The target was an integron cassette protein from bacteria.

Target sequence: MNSKKPGASISPVEVVQIFGDGLQIRTHQGEFFLSYDDFPWFLDAPVGALRNVEEPAPGHFHWPELDVDLTDEMLAHPERFPLKSRL

Starting nanobody, numbered sequentially along the chain: QVQLVESGGGLVQAGGSLRLSCAASGSISKIDPMGWYRQAPGKERELVAAITRRGGTKYADSVKGRFTISRDNAKNTVYLQMNSLKPEDTAVYYCNFLVQFTRGGLFSFEDYWGKGTPVTVSS

All structures and binding outcomes here were predictions from modelled complexes, not measurements.

## Candidate 1: positions 50 and 57

A50→L and T57→S, placed together in the starting design's CDR2, shifted predicted binding favorably. Alanine had only grazed target L83, whereas the longer leucine rested against target P40, a plausible hydrophobic gain. Serine remained peripheral, near target L43 and D44, and the binder's framework R45 picked up target L87. This comparison could not separate the substitutions, and both were carried forward as the parent.

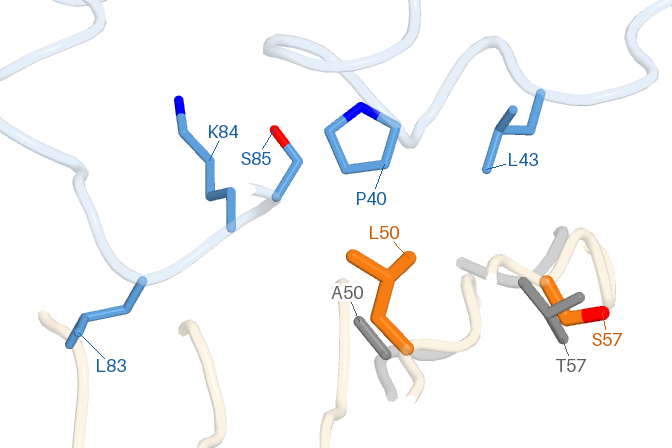
A50→L and T57→S near target P40, L43 and L83, with old side chains gray, new ones orange and target residues blue. Only one of the repeated predictions is pictured each time, with dashes for its possible hydrogen bonds; the text follows the consensus of the predictions, so the two can differ.

## Candidate 2: position 33

In a word, the prediction for P33→D in CDR1 was worse, and by a wide margin. Proline had lain against target W41, but the variant could not be placed reliably on the target. Burying a carboxylate beside that aromatic ring was probably too costly. P33 stayed.

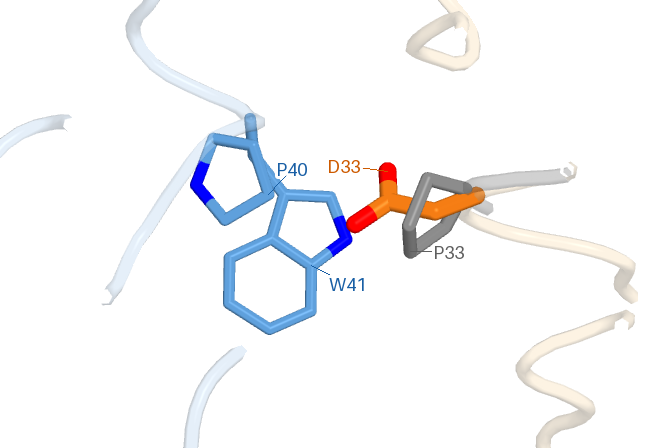
P33→D, laid onto the parent's pose, beside target P40 and W41.

## Candidate 3: position 106

The modelled interaction of the CDR3 variant L106→D lost strength against the parent. Leucine had leaned on target H60, while aspartate found no lasting partner. Binder Q100 and F109 also lost packing against target D69 and T71, respectively, suggesting that the leucine helped seat the whole loop. It was retained.

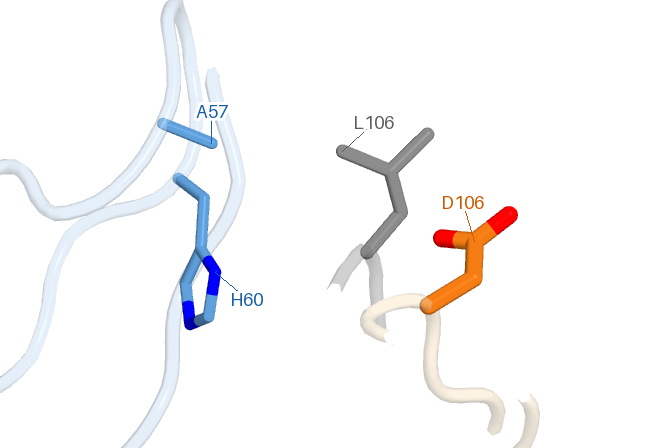
L106→D with target A57 and H60.

## Candidate 4: position 52

The predicted effect of T52→H in CDR2 was much weaker binding. Threonine had touched target P40. Histidine reached W41 as well, and binder D32 gained a hydrogen bond to that tryptophan, although binder R45 left target L87. These contacts did not explain so large a drop; the ring may have been too bulky for the site. T52 was kept.

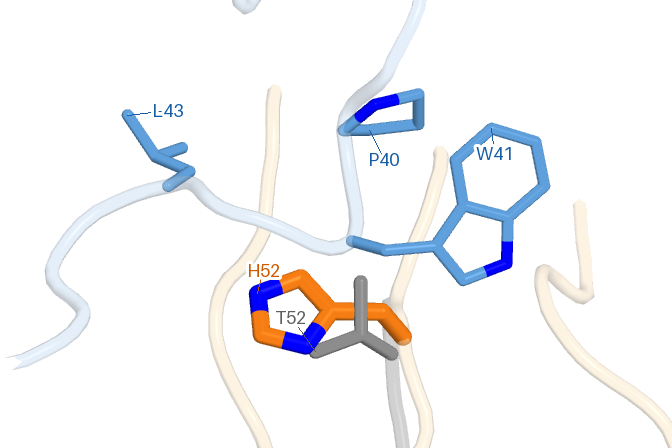
T52→H among target P40, W41 and L43.

## Candidate 5: position 58

K58→R, introduced into the parent's CDR2, moved predicted binding unfavorably. Arginine preserved lysine's salt bridge to target D37 and added packing against it, while binder R45 lost target L87. The contacts offered no clear cause, but conserving the charge was evidently not enough. Lysine stayed.

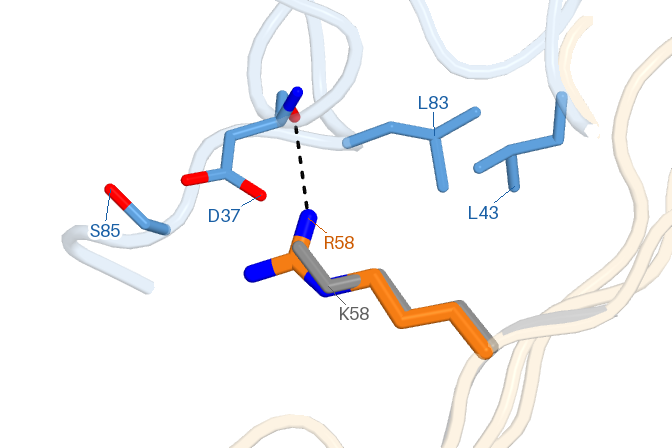
K58→R near target D37, L43 and S85.

## Candidate 6: position 54

I would sum up the computed result for R54→G in CDR2 as worse. Arginine had hydrogen-bonded to the backbone of target L43 and lain along A45 and L66, and glycine replaced none of this. Binder T52 and L98 gained contact with target W41 and L83, respectively, but binder F109 lost target D69 and T71. The long side chain seemed to supply useful reach, and it was retained.

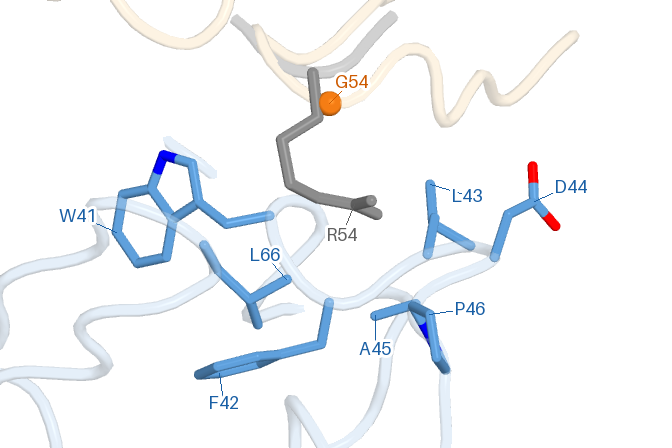
R54→G beside target L43, A45 and L66.

## Candidate 7: positions 32 and 100

With D32→Y in CDR1 and Q100→N in CDR3, the predicted interaction fell far below the parent's. Aspartate had sat against target W41 and bonded to it through the backbone, while glutamine had hydrogen-bonded to target D69. The variant gave no trustworthy binding geometry. Tyrosine's bulk or asparagine's shorter reach could have been responsible, and neither was adopted.

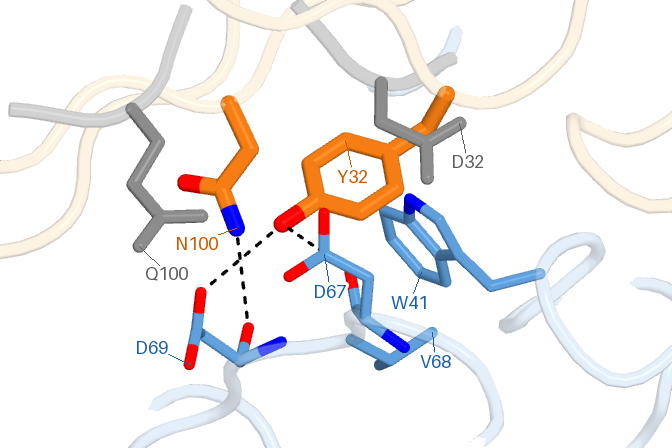
D32→Y and Q100→N with target W41, D67 and D69.

## Candidate 8: position 33

The expected effect of P33→I in CDR1 was stronger binding. Where proline had met only target W41, isoleucine covered P40 too. Binder T52 and F109 also closed onto W41, and binder D32 traded its backbone hydrogen bond to that residue for a side-chain one. Fuller nonpolar packing apparently outweighed the loss of binder R54's bond to the target L43 backbone and of binder R45's contact with target L87. This candidate became the parent.

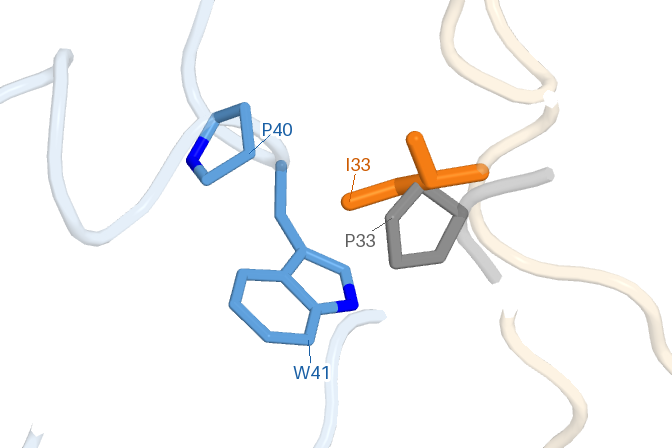
P33→I beside target P40 and W41.

## Candidate 9: position 107

F107→Y, placed in the parent's CDR3, left predicted binding about where it was. Tyrosine kept phenylalanine's contacts with target H60 and D69, reached T71, and hydrogen-bonded to D69 and, through its backbone, to H60. Elsewhere, binder Y37 and N96 gained target L83, while binder L98 and F109 lost target P82 and W41, respectively. Gains and losses may have cancelled, and the parent was unchanged.

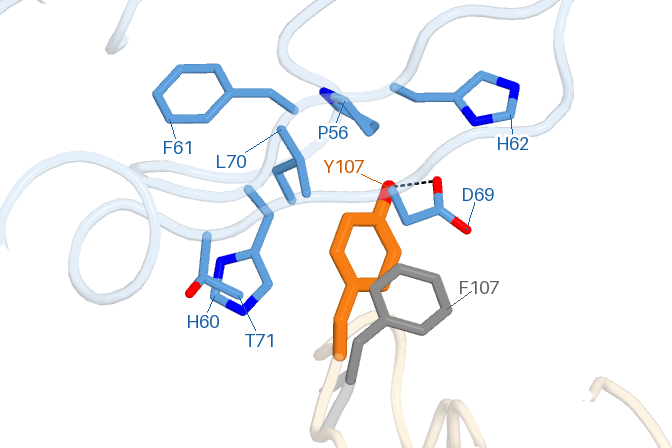
F107→Y with target H60, D69 and T71.

## Candidate 10: position 107

One word covered the prediction for F107→P: better. Proline held target H60 and D69 without an aromatic ring and added T71. Because tyrosine had also reached T71 with no net benefit, that contact alone was an unlikely explanation. Proline may instead have stiffened CDR3 in a suitable shape. This candidate became the parent.

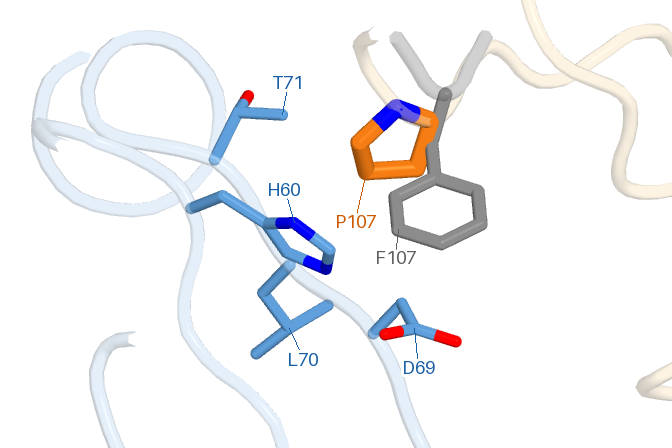
F107→P with target H60, D69 and T71.

## Candidate 11: position 100

The CDR3 variant Q100→E made a weaker modelled interaction than the parent. Glutamine's amide had hydrogen-bonded to target D69. Glutamate still touched D69 but set one negative charge beside another, and binder P107 slipped off target H60. With size nearly unchanged, repulsion and the lost hydrogen-bond donor were the probable causes. Q100 stayed.

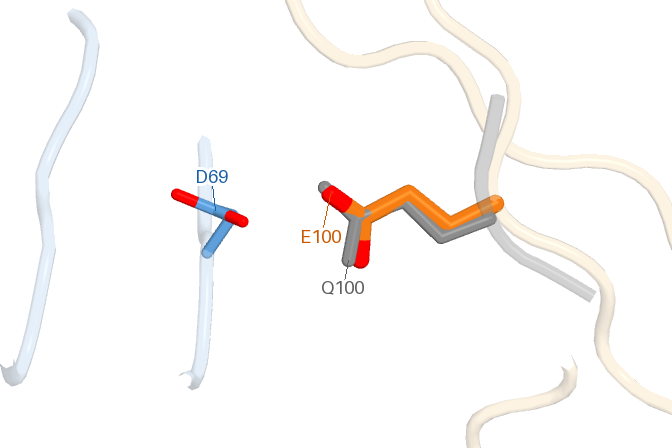
Q100→E next to target D69.

## Candidate 12: positions 56 and 58

The computed consequence of G56→V with K58→R, both in CDR2, was far weaker binding. Valine pressed against target L43 and D44, which glycine had only skimmed. Arginine kept the salt bridge to target D37 and also reached L43 and the Y36 backbone. Binder F109 gained target D69, but binder T52 lost target W41, binder S57 lost its backbone bond to target D44, and binder Q100 lost packing against D69.

The added bulk may have displaced the loop. K58→R alone had been unfavorable in an earlier parent, so valine could not take all the blame. Neither was kept.

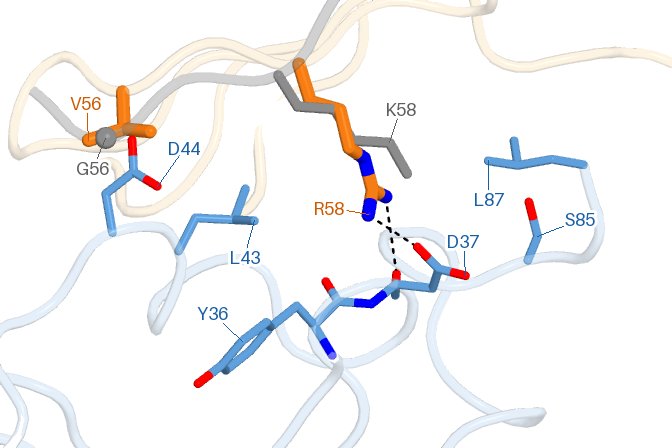
G56→V and K58→R near target Y36, D37, L43 and D44.

## Candidate 13: position 109

Placing F109→M in the parent's CDR3 shifted computed binding unfavorably. Methionine retained phenylalanine's partners, target W41 and M74, and extended to F81, while binder Q100's hydrogen bond moved to the backbone of target D69. A rigid aromatic ring probably fitted this hydrophobic patch better than a flexible chain did. F109 was retained.

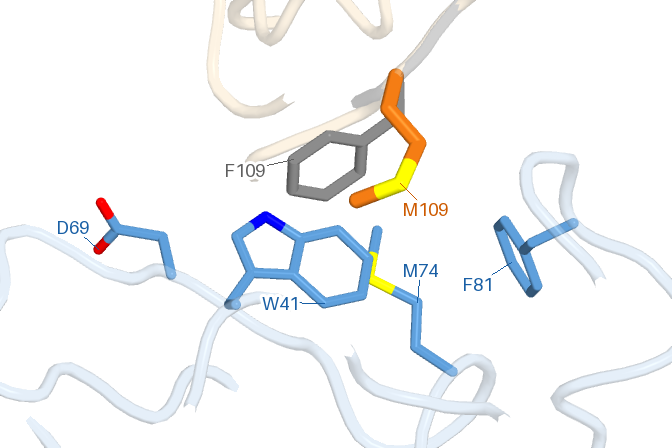
F109→M among target W41, M74 and F81.

## Candidate 14: position 57

My one-word summary of the prediction for S57→N in CDR2 was neutral. Both residues hydrogen-bonded to target D44 through their own backbone, which probably made the side chain a minor concern. Binder R54 gained a bond to the backbone of target E65 without evident benefit. Serine stayed.

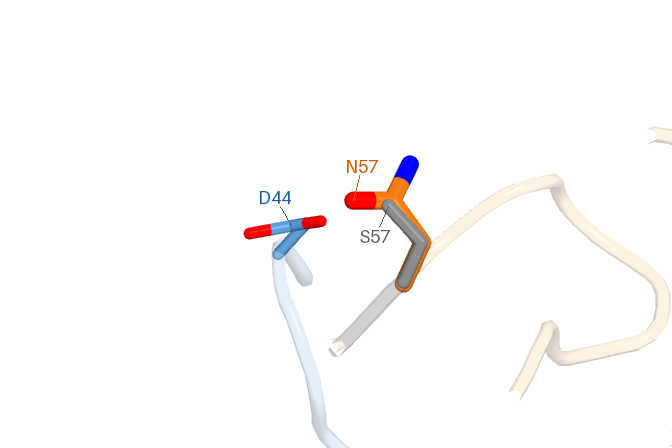
S57→N beside target D44.

## Candidate 15: position 33

The predicted interaction of the CDR1 variant I33→V lost ground to the parent. Shorter by one carbon, valine gave up target W41 and only brushed P40, both of which isoleucine had covered. A new bond from binder R54 to the target E65 backbone did not compensate. The site seemed to require reach as well as hydrophobicity, and I33 was kept.

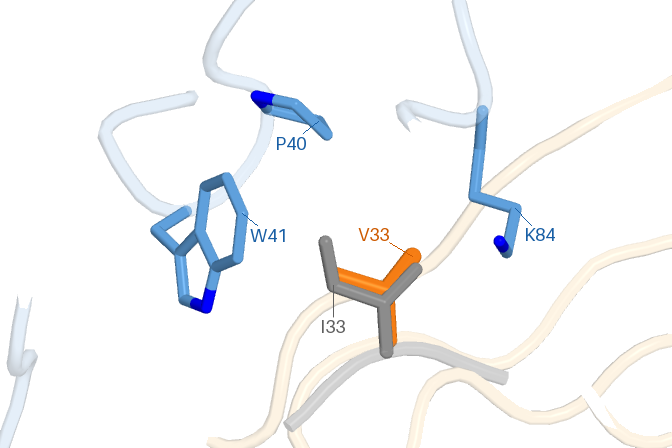
I33→V beside target P40 and W41.

## Candidate 16: position 107

The predicted effect of P107→T in CDR3 was weaker binding. Proline's close contacts with target H60, D69 and T71 all became glancing with threonine. That was consistent with the proline ring holding the loop snugly against the target, and P107 stayed.

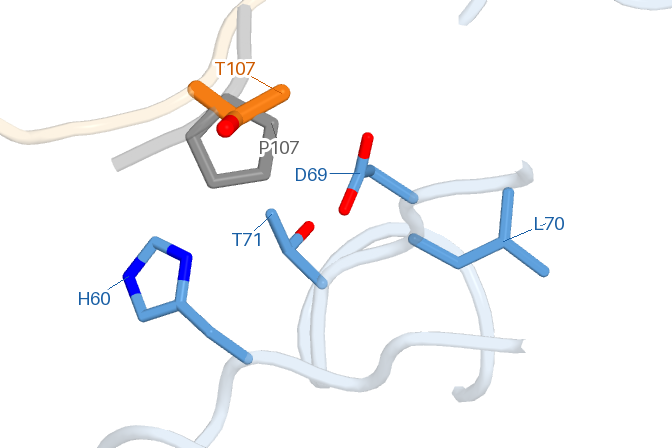
P107→T with target H60, D69 and T71.

## Candidate 17: positions 33 and 50

I33→K in CDR1 and L50→R in CDR2, placed together in the parent, moved predicted binding sharply for the worse. Isoleucine had covered target P40 and W41, and leucine P40 and S85, but the variant had no dependable position on the target. Putting positive charges against this largely nonpolar patch was the likely problem, though their separate effects were unknown. Both were discarded.

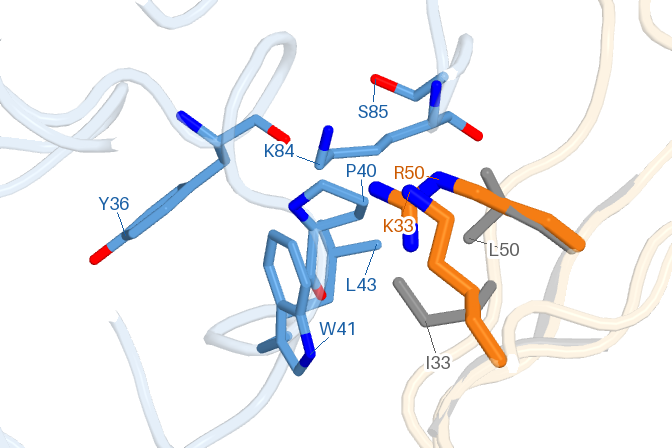
I33→K and L50→R, laid onto the parent's pose, near target P40, W41 and S85.

## Candidate 18: position 50

Summed up in a word, the prediction for the CDR2 reversion L50→A was worse. Leucine had spanned target P40 and S85, whereas alanine just reached L83. Binder R45 regained target L87, but binder D111 lost target P82. This single change showed that leucine contributed in its own right in this parent, probably by filling the space beside P40. L50 stayed.

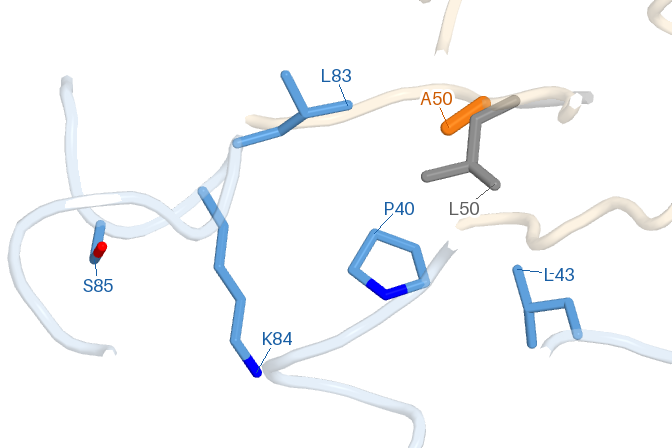
L50→A near target P40, L83 and S85.

## What the predictions favored

Candidate 10 was the best design overall, carrying P33→I, A50→L, T57→S and F107→P. Its predicted binding was far better than the starting design's, and its interface was modelled with confidence.

Final sequence: QVQLVESGGGLVQAGGSLRLSCAASGSISKIDIMGWYRQAPGKERELVALITRRGGSKYADSVKGRFTISRDNAKNTVYLQMNSLKPEDTAVYYCNFLVQFTRGGLPSFEDYWGKGTPVTVSS

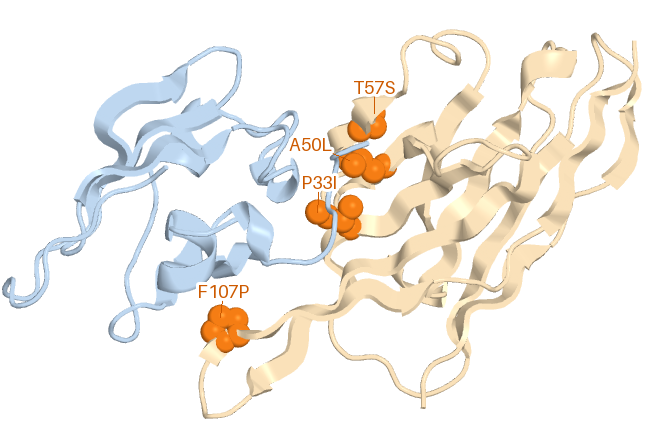
The final complex, with the target pale blue, the binder pale orange and side chains that differ from the start as orange spheres.

The predictions favored close, mostly hydrophobic coverage of target P40 and W41. On the binder, that meant isoleucine at 33, leucine at 50, a compact threonine at 52 and an aromatic F109, which also reached target M74. Along target H60, D69 and T71, they favored a nonpolar L106 and a conformationally restricted P107.

Around these patches, the preferred binder residues were a neutral hydrogen-bond donor at 100 for target D69, lysine at 58 for target D37 and the long R54 against target L66. Position 57 accepted serine or asparagine. Binder K30 and R53 formed salt bridges with target D67, and K30 with D69 too, but neither was varied.

The changes to avoid were charge against the P40 and W41 patch, an acid at binder 100 or 106, shorter side chains at 33, 50 or 54, and extra bulk at 52 or possibly 56. Additional contacts alone were a poor guide, since histidine at 52, arginine at 58 and methionine at 109 each touched more of the target yet lowered predicted binding.